Biochemist: The target is pyridoxamine 5'-phosphate oxidase from Streptomycetaceae: MSTTDSHPGPPGGPRGTIGPSPASRSEATIDAMKPDQIPSADTSPLDERQCLRLLAATRVGRVVYTVGALPAVLPTRYRLDADGSVLLSAAAGSELVRAVSGALVAFEAGEVSESDGSGWSVTVLGRADVTEARTPHEPAGLRRPGQVCIRIHAELVTGRLLPNAGAGRP

The starting nanobody is: QLQLVESGGGLVQAGGSMRLSCAASGTISDSVVGWHRQAPGKQRELVAKIFKSFTKYDDSVKGRFTISRDNTKNTVYLQMNSLKVEDTAVYYCAAREVDDIPKTYWGQGTQVTVSS

Predicted starting complex, target first:
């Protein structure tokens, strides 16, 4: 909106913009597009409470962030705080800490059953803060020297359920 | 405060079947519910879990155990077939909730003993 650097789009009529070619690239960029361009897989949306329950029942996910204008994905252990924030522990001087401090990041956790293809995925999008203090829920004495807490605020929580092919069979 | 009560445990011969039930005092239709077990001298381990249509099983029970639920009765079941002596354990039902604090509600457990 504030940026219209899409190519000198023709004022009505043509179809060319510098942006991604829609149809010719649909196979490569399907899931990032409009709802009607999302594959018609059997996924269904989850509400925020369901998403938080899944996050609370799982212990490993991945942080999605930006380093030098490039996307990065880092698997990590996490805990879910009472306000829905995602809590990570990291070395104070690490690239992760420098890259995410004050930045907008995503966190994803999910599971897939290999036997029936069912699964779920939850994404938390929000600003990340770095603190030295532990949350009230972390046991005292677990903190290691040189470790910090990264808090990803749950500003947007979305999730999808992929039902199994066998409809409730194990 | 959610209450979970397991039932259906007991003594069974190897190769036999048994069905455990976990009755909840409140709605669990949107909860992540799991069955865990703890054998003597071992740590508690997840056996199976269910969330809506998603189910997942430990490799040691896949193909023999089936988790299911009846939302109208707020009950989750574990059907155990082809039981082996190594399935002997206390079986616990657990539900994961996110209220003020993320927490897991546990039942008191039911003993399953598989004799040879």
């Amino acid at each position: 909106m504030s940026t219209t650097d899409s190519h000198p789009g023709p004022p009505g009529g043509p179809r060319g913009t510098i942006g991604p070619s829609p149809a010719s690239r649909s196979e490569a960029t399907i899931d990032a597009m409009k709802p009607d361009q999302i594959p018609s897989a059997d996924t269904s949306p989850l509400d925020e409470r369901q998403c938080l329950r899944l996050l609370a029942a799982t212990r490993v996910g991945r942080v999605v962030y930006t380093v030098g204008a490039l996307p990065a994905v880092l698997p990590t252990r996490y805990r879910l705080d009472a306000d829905g924030s995602v809590l990570l522990s990291a070395a104070a001087g690490s690239e992760l800490v420098r890259a995410v401090s004050g930045a907008l990041v995503a966190f994803e956790a999910g599971e897939v059953s290999e036997s029936d293809g069912s699964g779920w995925s939850v994404t938390v999008l929000g600003r990340a803060d770095v603190t030295e203090a532990r949350t009230p829920h972390e046991p005292a004495g677990l903190r290691r020297p040189g470790q910090v807490c990264i808090r990803i605020h749950a500003e947007l929580v979305t999730g999808r359920l992929l039902p199994n092919a066998g409809a409730g069979r194990p | 405060q959610l209450q979970l009560v397991e039932s259906g445990g007991g003594l069974v011969q190897a190769g036999g079947s048994m069905r455990l039930s976990c009755a909840a005092s409140g709605t669990i239709s949107d909860s992540v519910v799991g069955w865990h077990r703890q054998a003597p001298g071992k740590q508690r381990e997840l056996v199976a879990k269910i969330f809506k249509s998603f189910t997942k099983y430990d490799d040691s029970v896949k193909g023999r155990f089936t988790i299911s639920r009846d939302n109208t009765k707020n009950t989750v079941y574990l059907q155990m077939n082809s039981l082996k002596v190594e399935d002997t354990a206390v079986y616990y039902c657990a539900a994961r909730e996110v209220d003020d604090i993320p927490k897991t509600y546990w039942g008191q457990g039911t003993q399953v003993t598989v004799s040879s």

Structural biologist: All structures and binding changes here are computed predictions, unconfirmed by measurement.

Biochemist: Numbering each chain sequentially, what does F51V do in the binder's CDR2?

Structural biologist: It is predicted to bind far worse than the start. Phe51 rests against the target's Leu46, Gln50, Leu54 and Leu161, and valine probably cannot fill this largely hydrophobic patch. The mutant has no reliable pose, so its contacts are unknown.

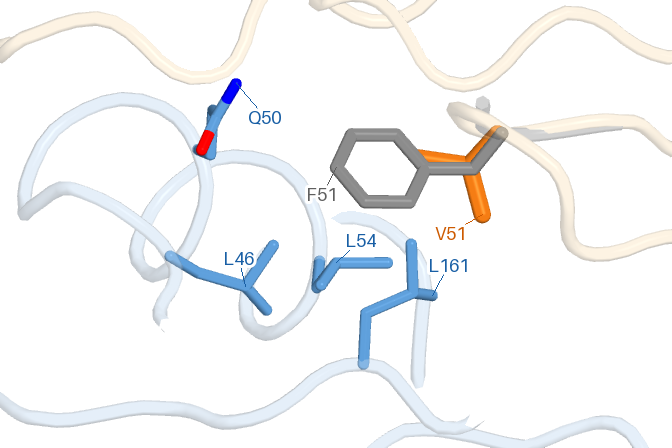
F51V on the earlier pose, with the old side chain gray, the new one orange, and target Leu46, Gln50, Leu54 and Leu161 blue. In every panel, a dashed line is a polar contact in that particular model; only those that persist from model to model count as bonds in the text.

Biochemist: What about F54M and Y57K in CDR2, with V98L in CDR3?

Structural biologist: Predicted affinity falls sharply. In the start, Phe54 lies against target Glu111, Ser118, Gly119 and Trp120, Val98 meets target Leu52 and Arg53, and Tyr57 has no steady partner. The mutant cannot be placed confidently, and no single substitution can be blamed.

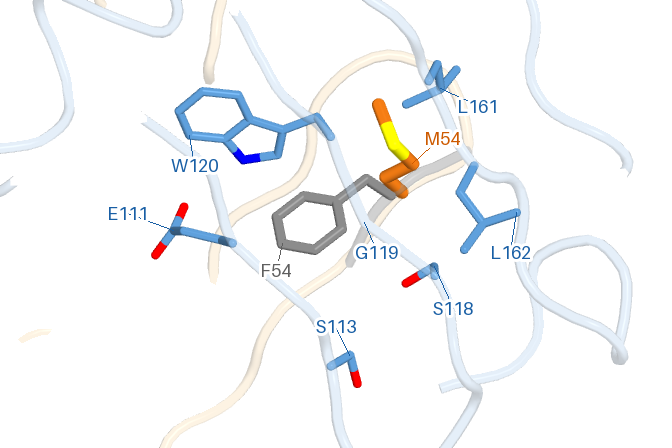
F54M on the earlier pose, near target Glu111, Gly119 and Trp120.

Biochemist: And F51H, F54I and K56I together?

Structural biologist: The calculation strongly disfavors them. They replace both CDR2 phenylalanines and remove the charge that pairs binder Lys56 with target Glu111. Any of these could matter, and no dependable structure emerges.

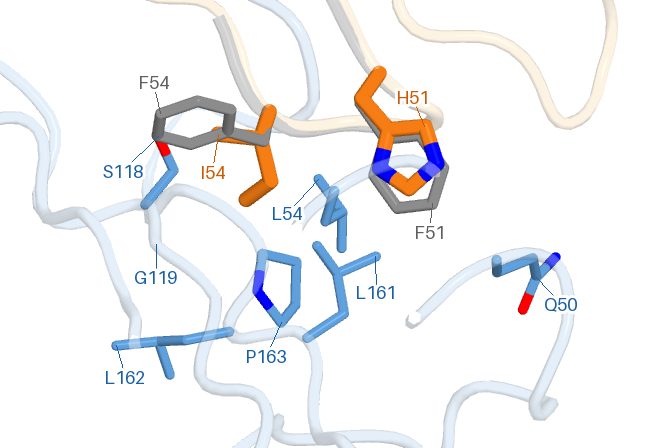
F54I and F51H on the earlier pose, near target Leu54, Gly119 and Leu161.

Biochemist: How does I101K in CDR3 fare?

Structural biologist: It is predicted to bind better and becomes the best design so far. Ile101 contacts the target's His137, whereas Lys101 lies against its Ala82. A flexible, charged side chain may suit this spot, though the change of partner alone does not explain the gain.

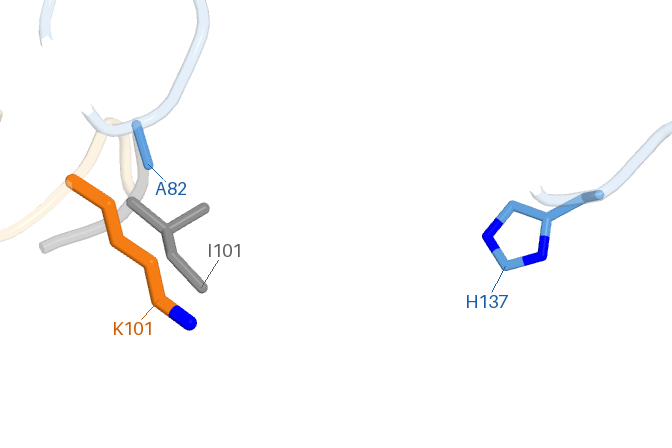
I101K with target Ala82 and His137.

Biochemist: On that background, what does K56N do?

Structural biologist: It is predicted to diminish binding, so Lys56 stays. The lysine forms a salt bridge with target Glu111, which the shorter, neutral asparagine hardly reaches. Losing that charge pair is the likely cost.

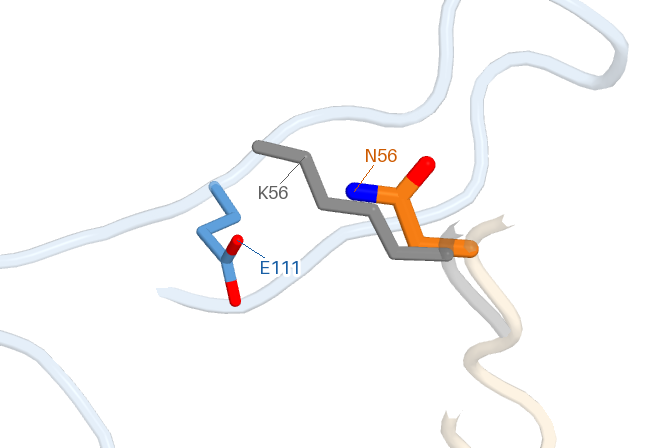
K56N with target Glu111.

Biochemist: What about F54S alone?

Structural biologist: This mutant is predicted to bind far worse, with no trustworthy pose. Small, polar serine presumably cannot replace the broad contact that the ring makes around target Gly119 and Trp120.

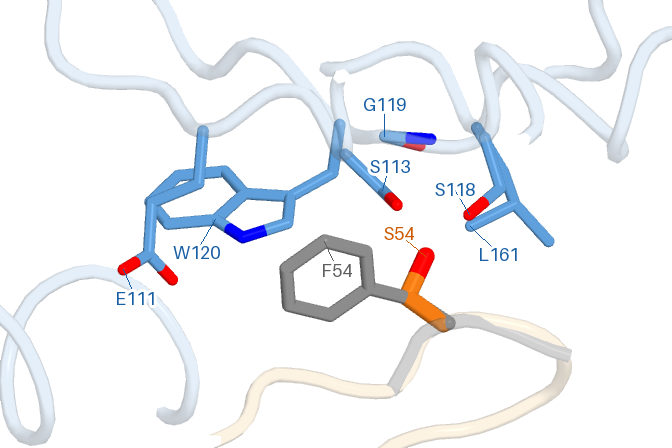
F54S on the earlier pose, near target Ser118, Gly119 and Trp120.

Biochemist: What happens with K49N in CDR2, plus R96Y and K101W in CDR3?

Structural biologist: Predicted affinity is about unchanged, and none is kept. Lys49's salt bridge to target Glu111 gives way to a faint contact between Asn49 and target Ala57. Tyr96 keeps target Ala57 but loses Ala56, while Trp101 reaches target His137 as well as Ala82. Binder Lys56 also settles against Glu111, so gains and losses may cancel.

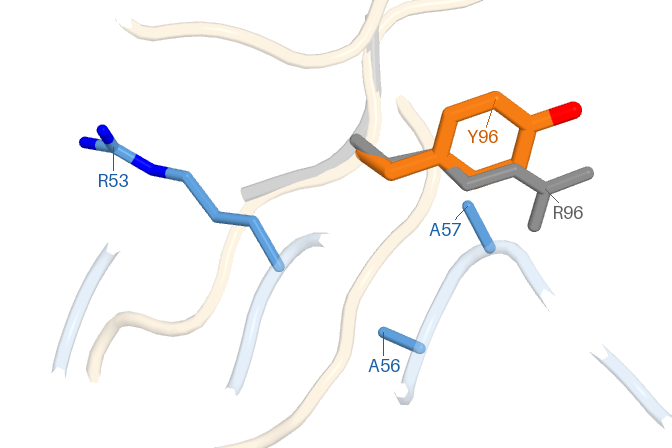
R96Y with target Arg53, Ala56 and Ala57.

Biochemist: And P102V, further along CDR3?

Structural biologist: It is predicted to boost binding and joins Lys101 in the best design so far. Pro102 touches target Leu80, Asp81 and Ala82, while valine keeps only Leu80 in this model. Binder Val98 also shifts from target Arg53 to Ala82. Replacing rigid proline may let the loop settle more comfortably.

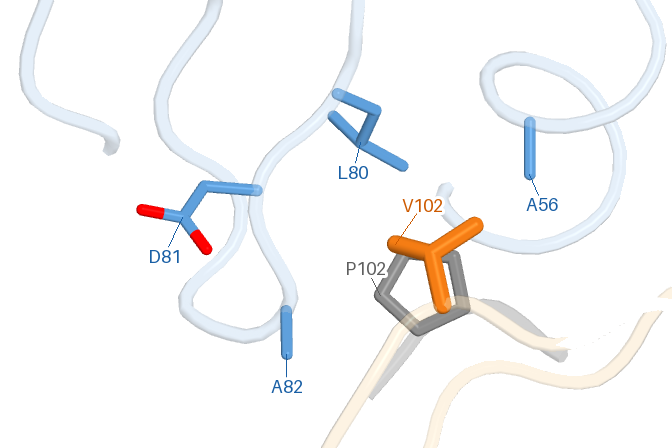
P102V with target Leu80, Asp81 and Ala82.

Biochemist: What does V102Y do at the same position?

Structural biologist: Predicted affinity falls steeply, so valine stays. Beyond target Leu80, tyrosine reaches Ala56, Asp81 and Ala82, hydrogen bonding to the backbone of the latter two, while binder Val98 moves back from Ala82 to Arg53. These richer contacts do not explain the loss, though accommodating the bulky ring may strain the loop.

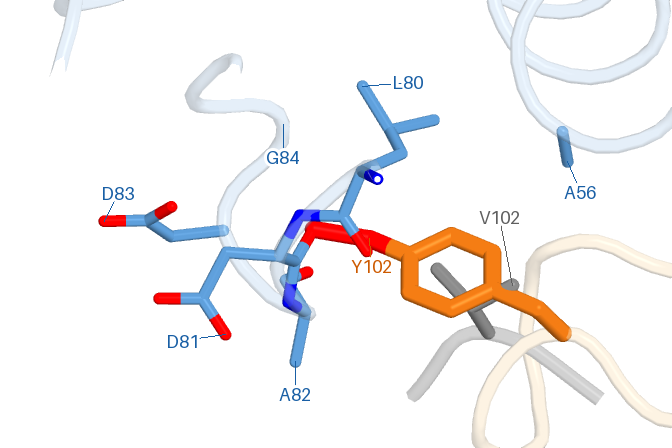
V102Y with target Ala56, Leu80, Asp81 and Ala82.

Biochemist: Back in CDR2, what about F54E?

Structural biologist: It is heavily disfavored by the calculation, and its placement is uncertain. Phe54 now covers target Glu111, Val112, Ser113, Gly119 and Trp120. Glutamate removes the ring and would put a negative charge near Glu111, both plausibly costly.

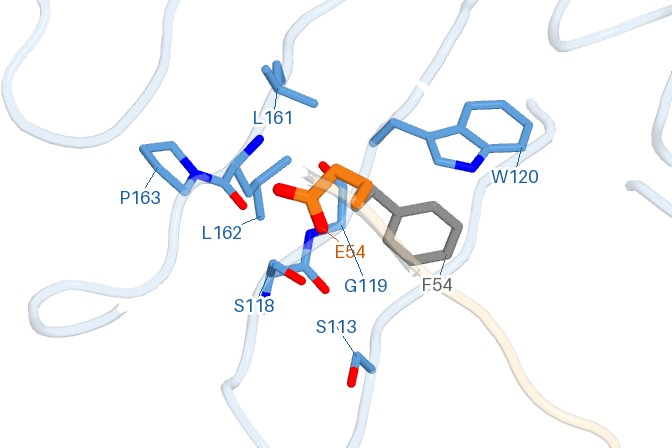
F54E on the earlier pose, near target Ser113, Gly119 and Trp120.

Biochemist: How about D30R and S31R in CDR1, with S53L in CDR2?

Structural biologist: The mutant is predicted to bind much worse and has no convincing pose. Asp30 hydrogen bonds to target Gln50 and has a backbone hydrogen bond with target Arg53. Binder Ser31 only grazes that arginine, as binder Ser53 does target Ser118 and Leu161. Arg53 might repel the new arginines, but their effect cannot be separated from the leucine's.

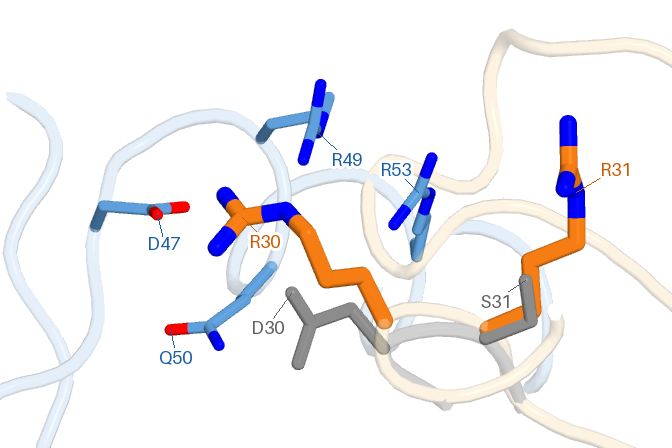
D30R and S31R on the earlier pose, near target Arg49, Gln50 and Arg53.

Biochemist: What does V102I do?

Structural biologist: Predicted affinity falls. Isoleucine contacts target Leu80 just as valine does, but binder Val98 loses target Ala82. Together with the tyrosine result, this suggests that side chains larger than valine disturb the neighboring part of the loop.

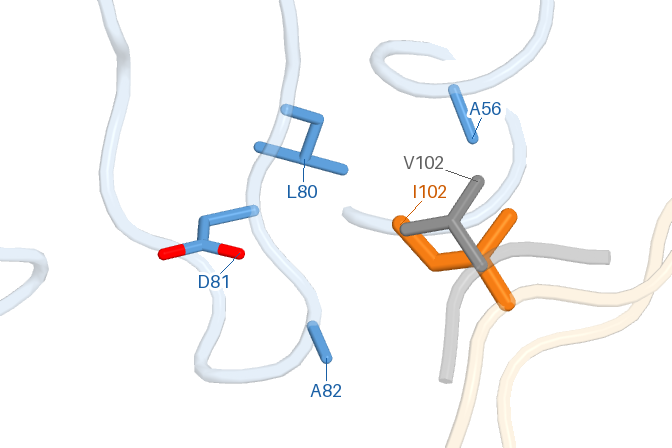
V102I with target Leu80, Asp81 and Ala82.

Biochemist: And V32I, K52R and D99N, one in each CDR?

Structural biologist: They are predicted to diminish binding greatly. Val32 nestles against the target helix at Arg53, Leu54 and Ala57, Lys52 leans on target Leu161, and Asp99 now just brushes target Ala82. The larger residues at 32 and 52 may crowd the interface, but without a reliable pose or separate substitutions, the cause stays open.

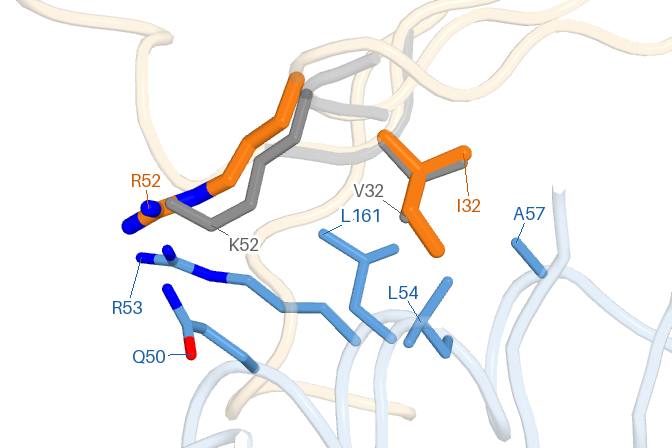
K52R and V32I on the earlier pose, near target Arg53, Leu54, Ala57 and Leu161.

Biochemist: What about S31Y, R96S and D99V?

Structural biologist: The calculation favors this mutant, making it the best design so far. Where Ser31 hardly meets target Arg53, Tyr31 lies against it and forms a hydrogen bond, although binder Val32 loses that contact. Ser96 gives up a hydrogen bond to target Ala56's backbone but still touches Ala56 and Ala57, and it removes a positive charge near target Arg59. Val99 only skims target Arg49 and Ala82. The tyrosine contact and reduced repulsion are plausible contributors, but neither is isolated.

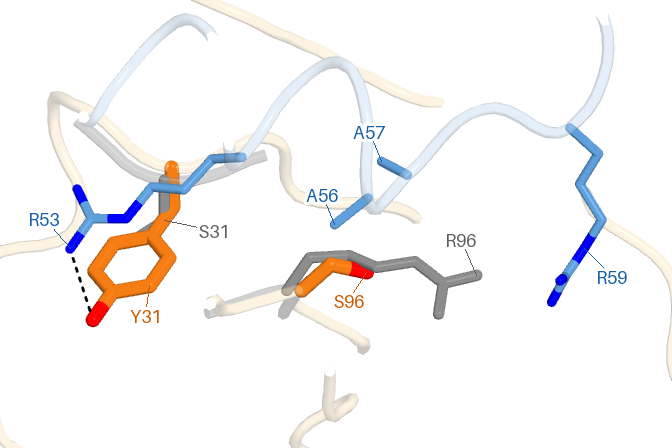
R96S and S31Y with target Arg53, Ala56, Ala57 and Arg59.

Biochemist: What if V99D then restores the aspartate?

Structural biologist: Predicted affinity rises, and Asp99 is carried forward. The previous gain therefore seems to come from S31Y, R96S or both. Aspartate merely brushes target Ala82 and loses valine's faint contact with target Arg49, so contacts do not explain the result. Its charge may suit the nearby target arginines.

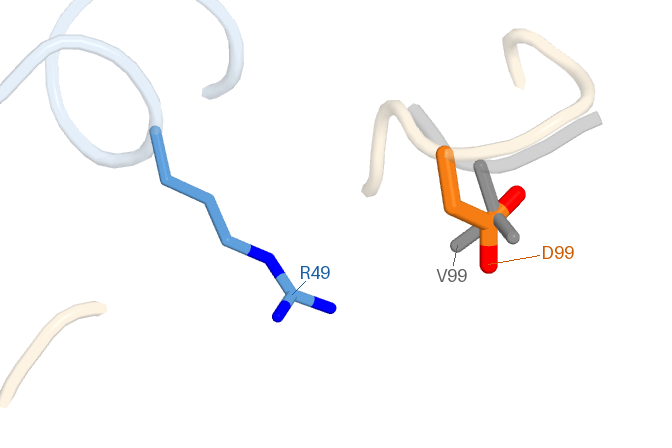
V99D with target Arg49.

Biochemist: And S96I?

Structural biologist: It is predicted to bind about equally well, so serine stays. Both residues sit against target Ala56 and Ala57. Binder Val32 regains target Arg53 and Val98 picks up target Leu80, while Val102 loses target Leu80 and Asp81, perhaps an even trade.

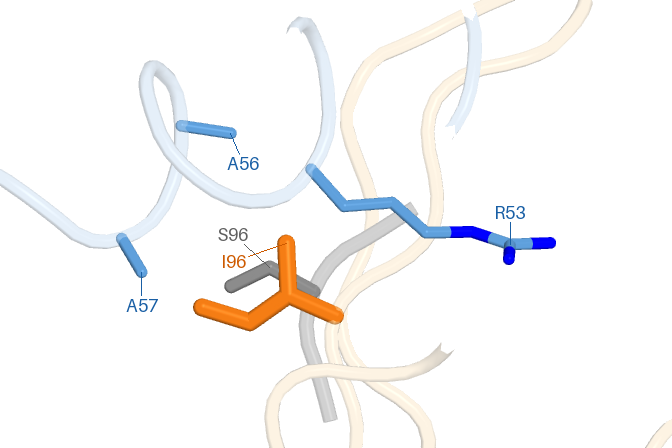
S96I with target Arg53, Ala56 and Ala57.

Biochemist: Which design is best overall?

Structural biologist: The one carrying S31Y, R96S, I101K and P102V, which has a confidently modelled interface and is predicted to bind far better than the start: QLQLVESGGGLVQAGGSMRLSCAASGTISDYVVGWHRQAPGKQRELVAKIFKSFTKYDDSVKGRFTISRDNTKNTVYLQMNSLKVEDTAVYYCAASEVDDKVKTYWGQGTQVTVSS

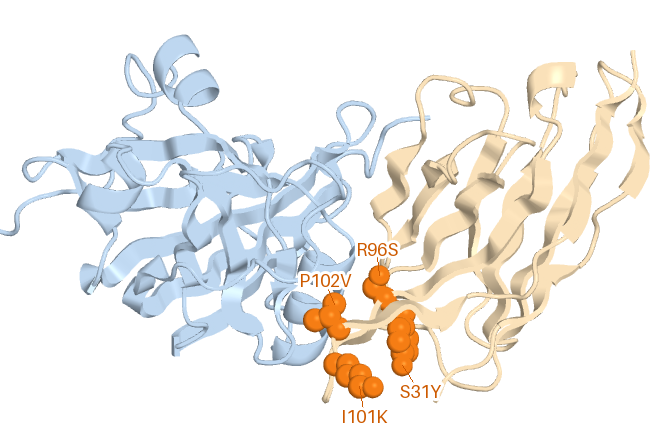
The final complex, with the target pale blue, the binder pale orange, and side chains that differ from the start as orange spheres.

Biochemist: What does this target want from a binder?

Structural biologist: In CDR2, the predictions favor large hydrophobic rings: Phe51 on the target's leucine patch and Phe54 on the strands around its Trp120. Beside them, Lys49 and Lys56 pair with target Glu111, with clearer support for Lys56, and Lys52 meets target Leu161.

Along the target helix, the favored design places Asp30 at target Gln50, Tyr31 at target Arg53, and acidic Glu97 at target Arg49 and Arg53, while its compact Val32 and Val98 supply hydrophobic contact. Elsewhere in CDR3, position 96 accepts serine or isoleucine, and the predictions prefer aspartate at 99, lysine at 101 and valine at 102.

They argue against giving up either CDR2 phenylalanine, neutralizing Lys56 or enlarging Val102, even when that adds contacts. More tentatively, since the evidence comes from combined substitutions, they disfavor arginines at 30 and 31 and extra bulk at 32 and 52.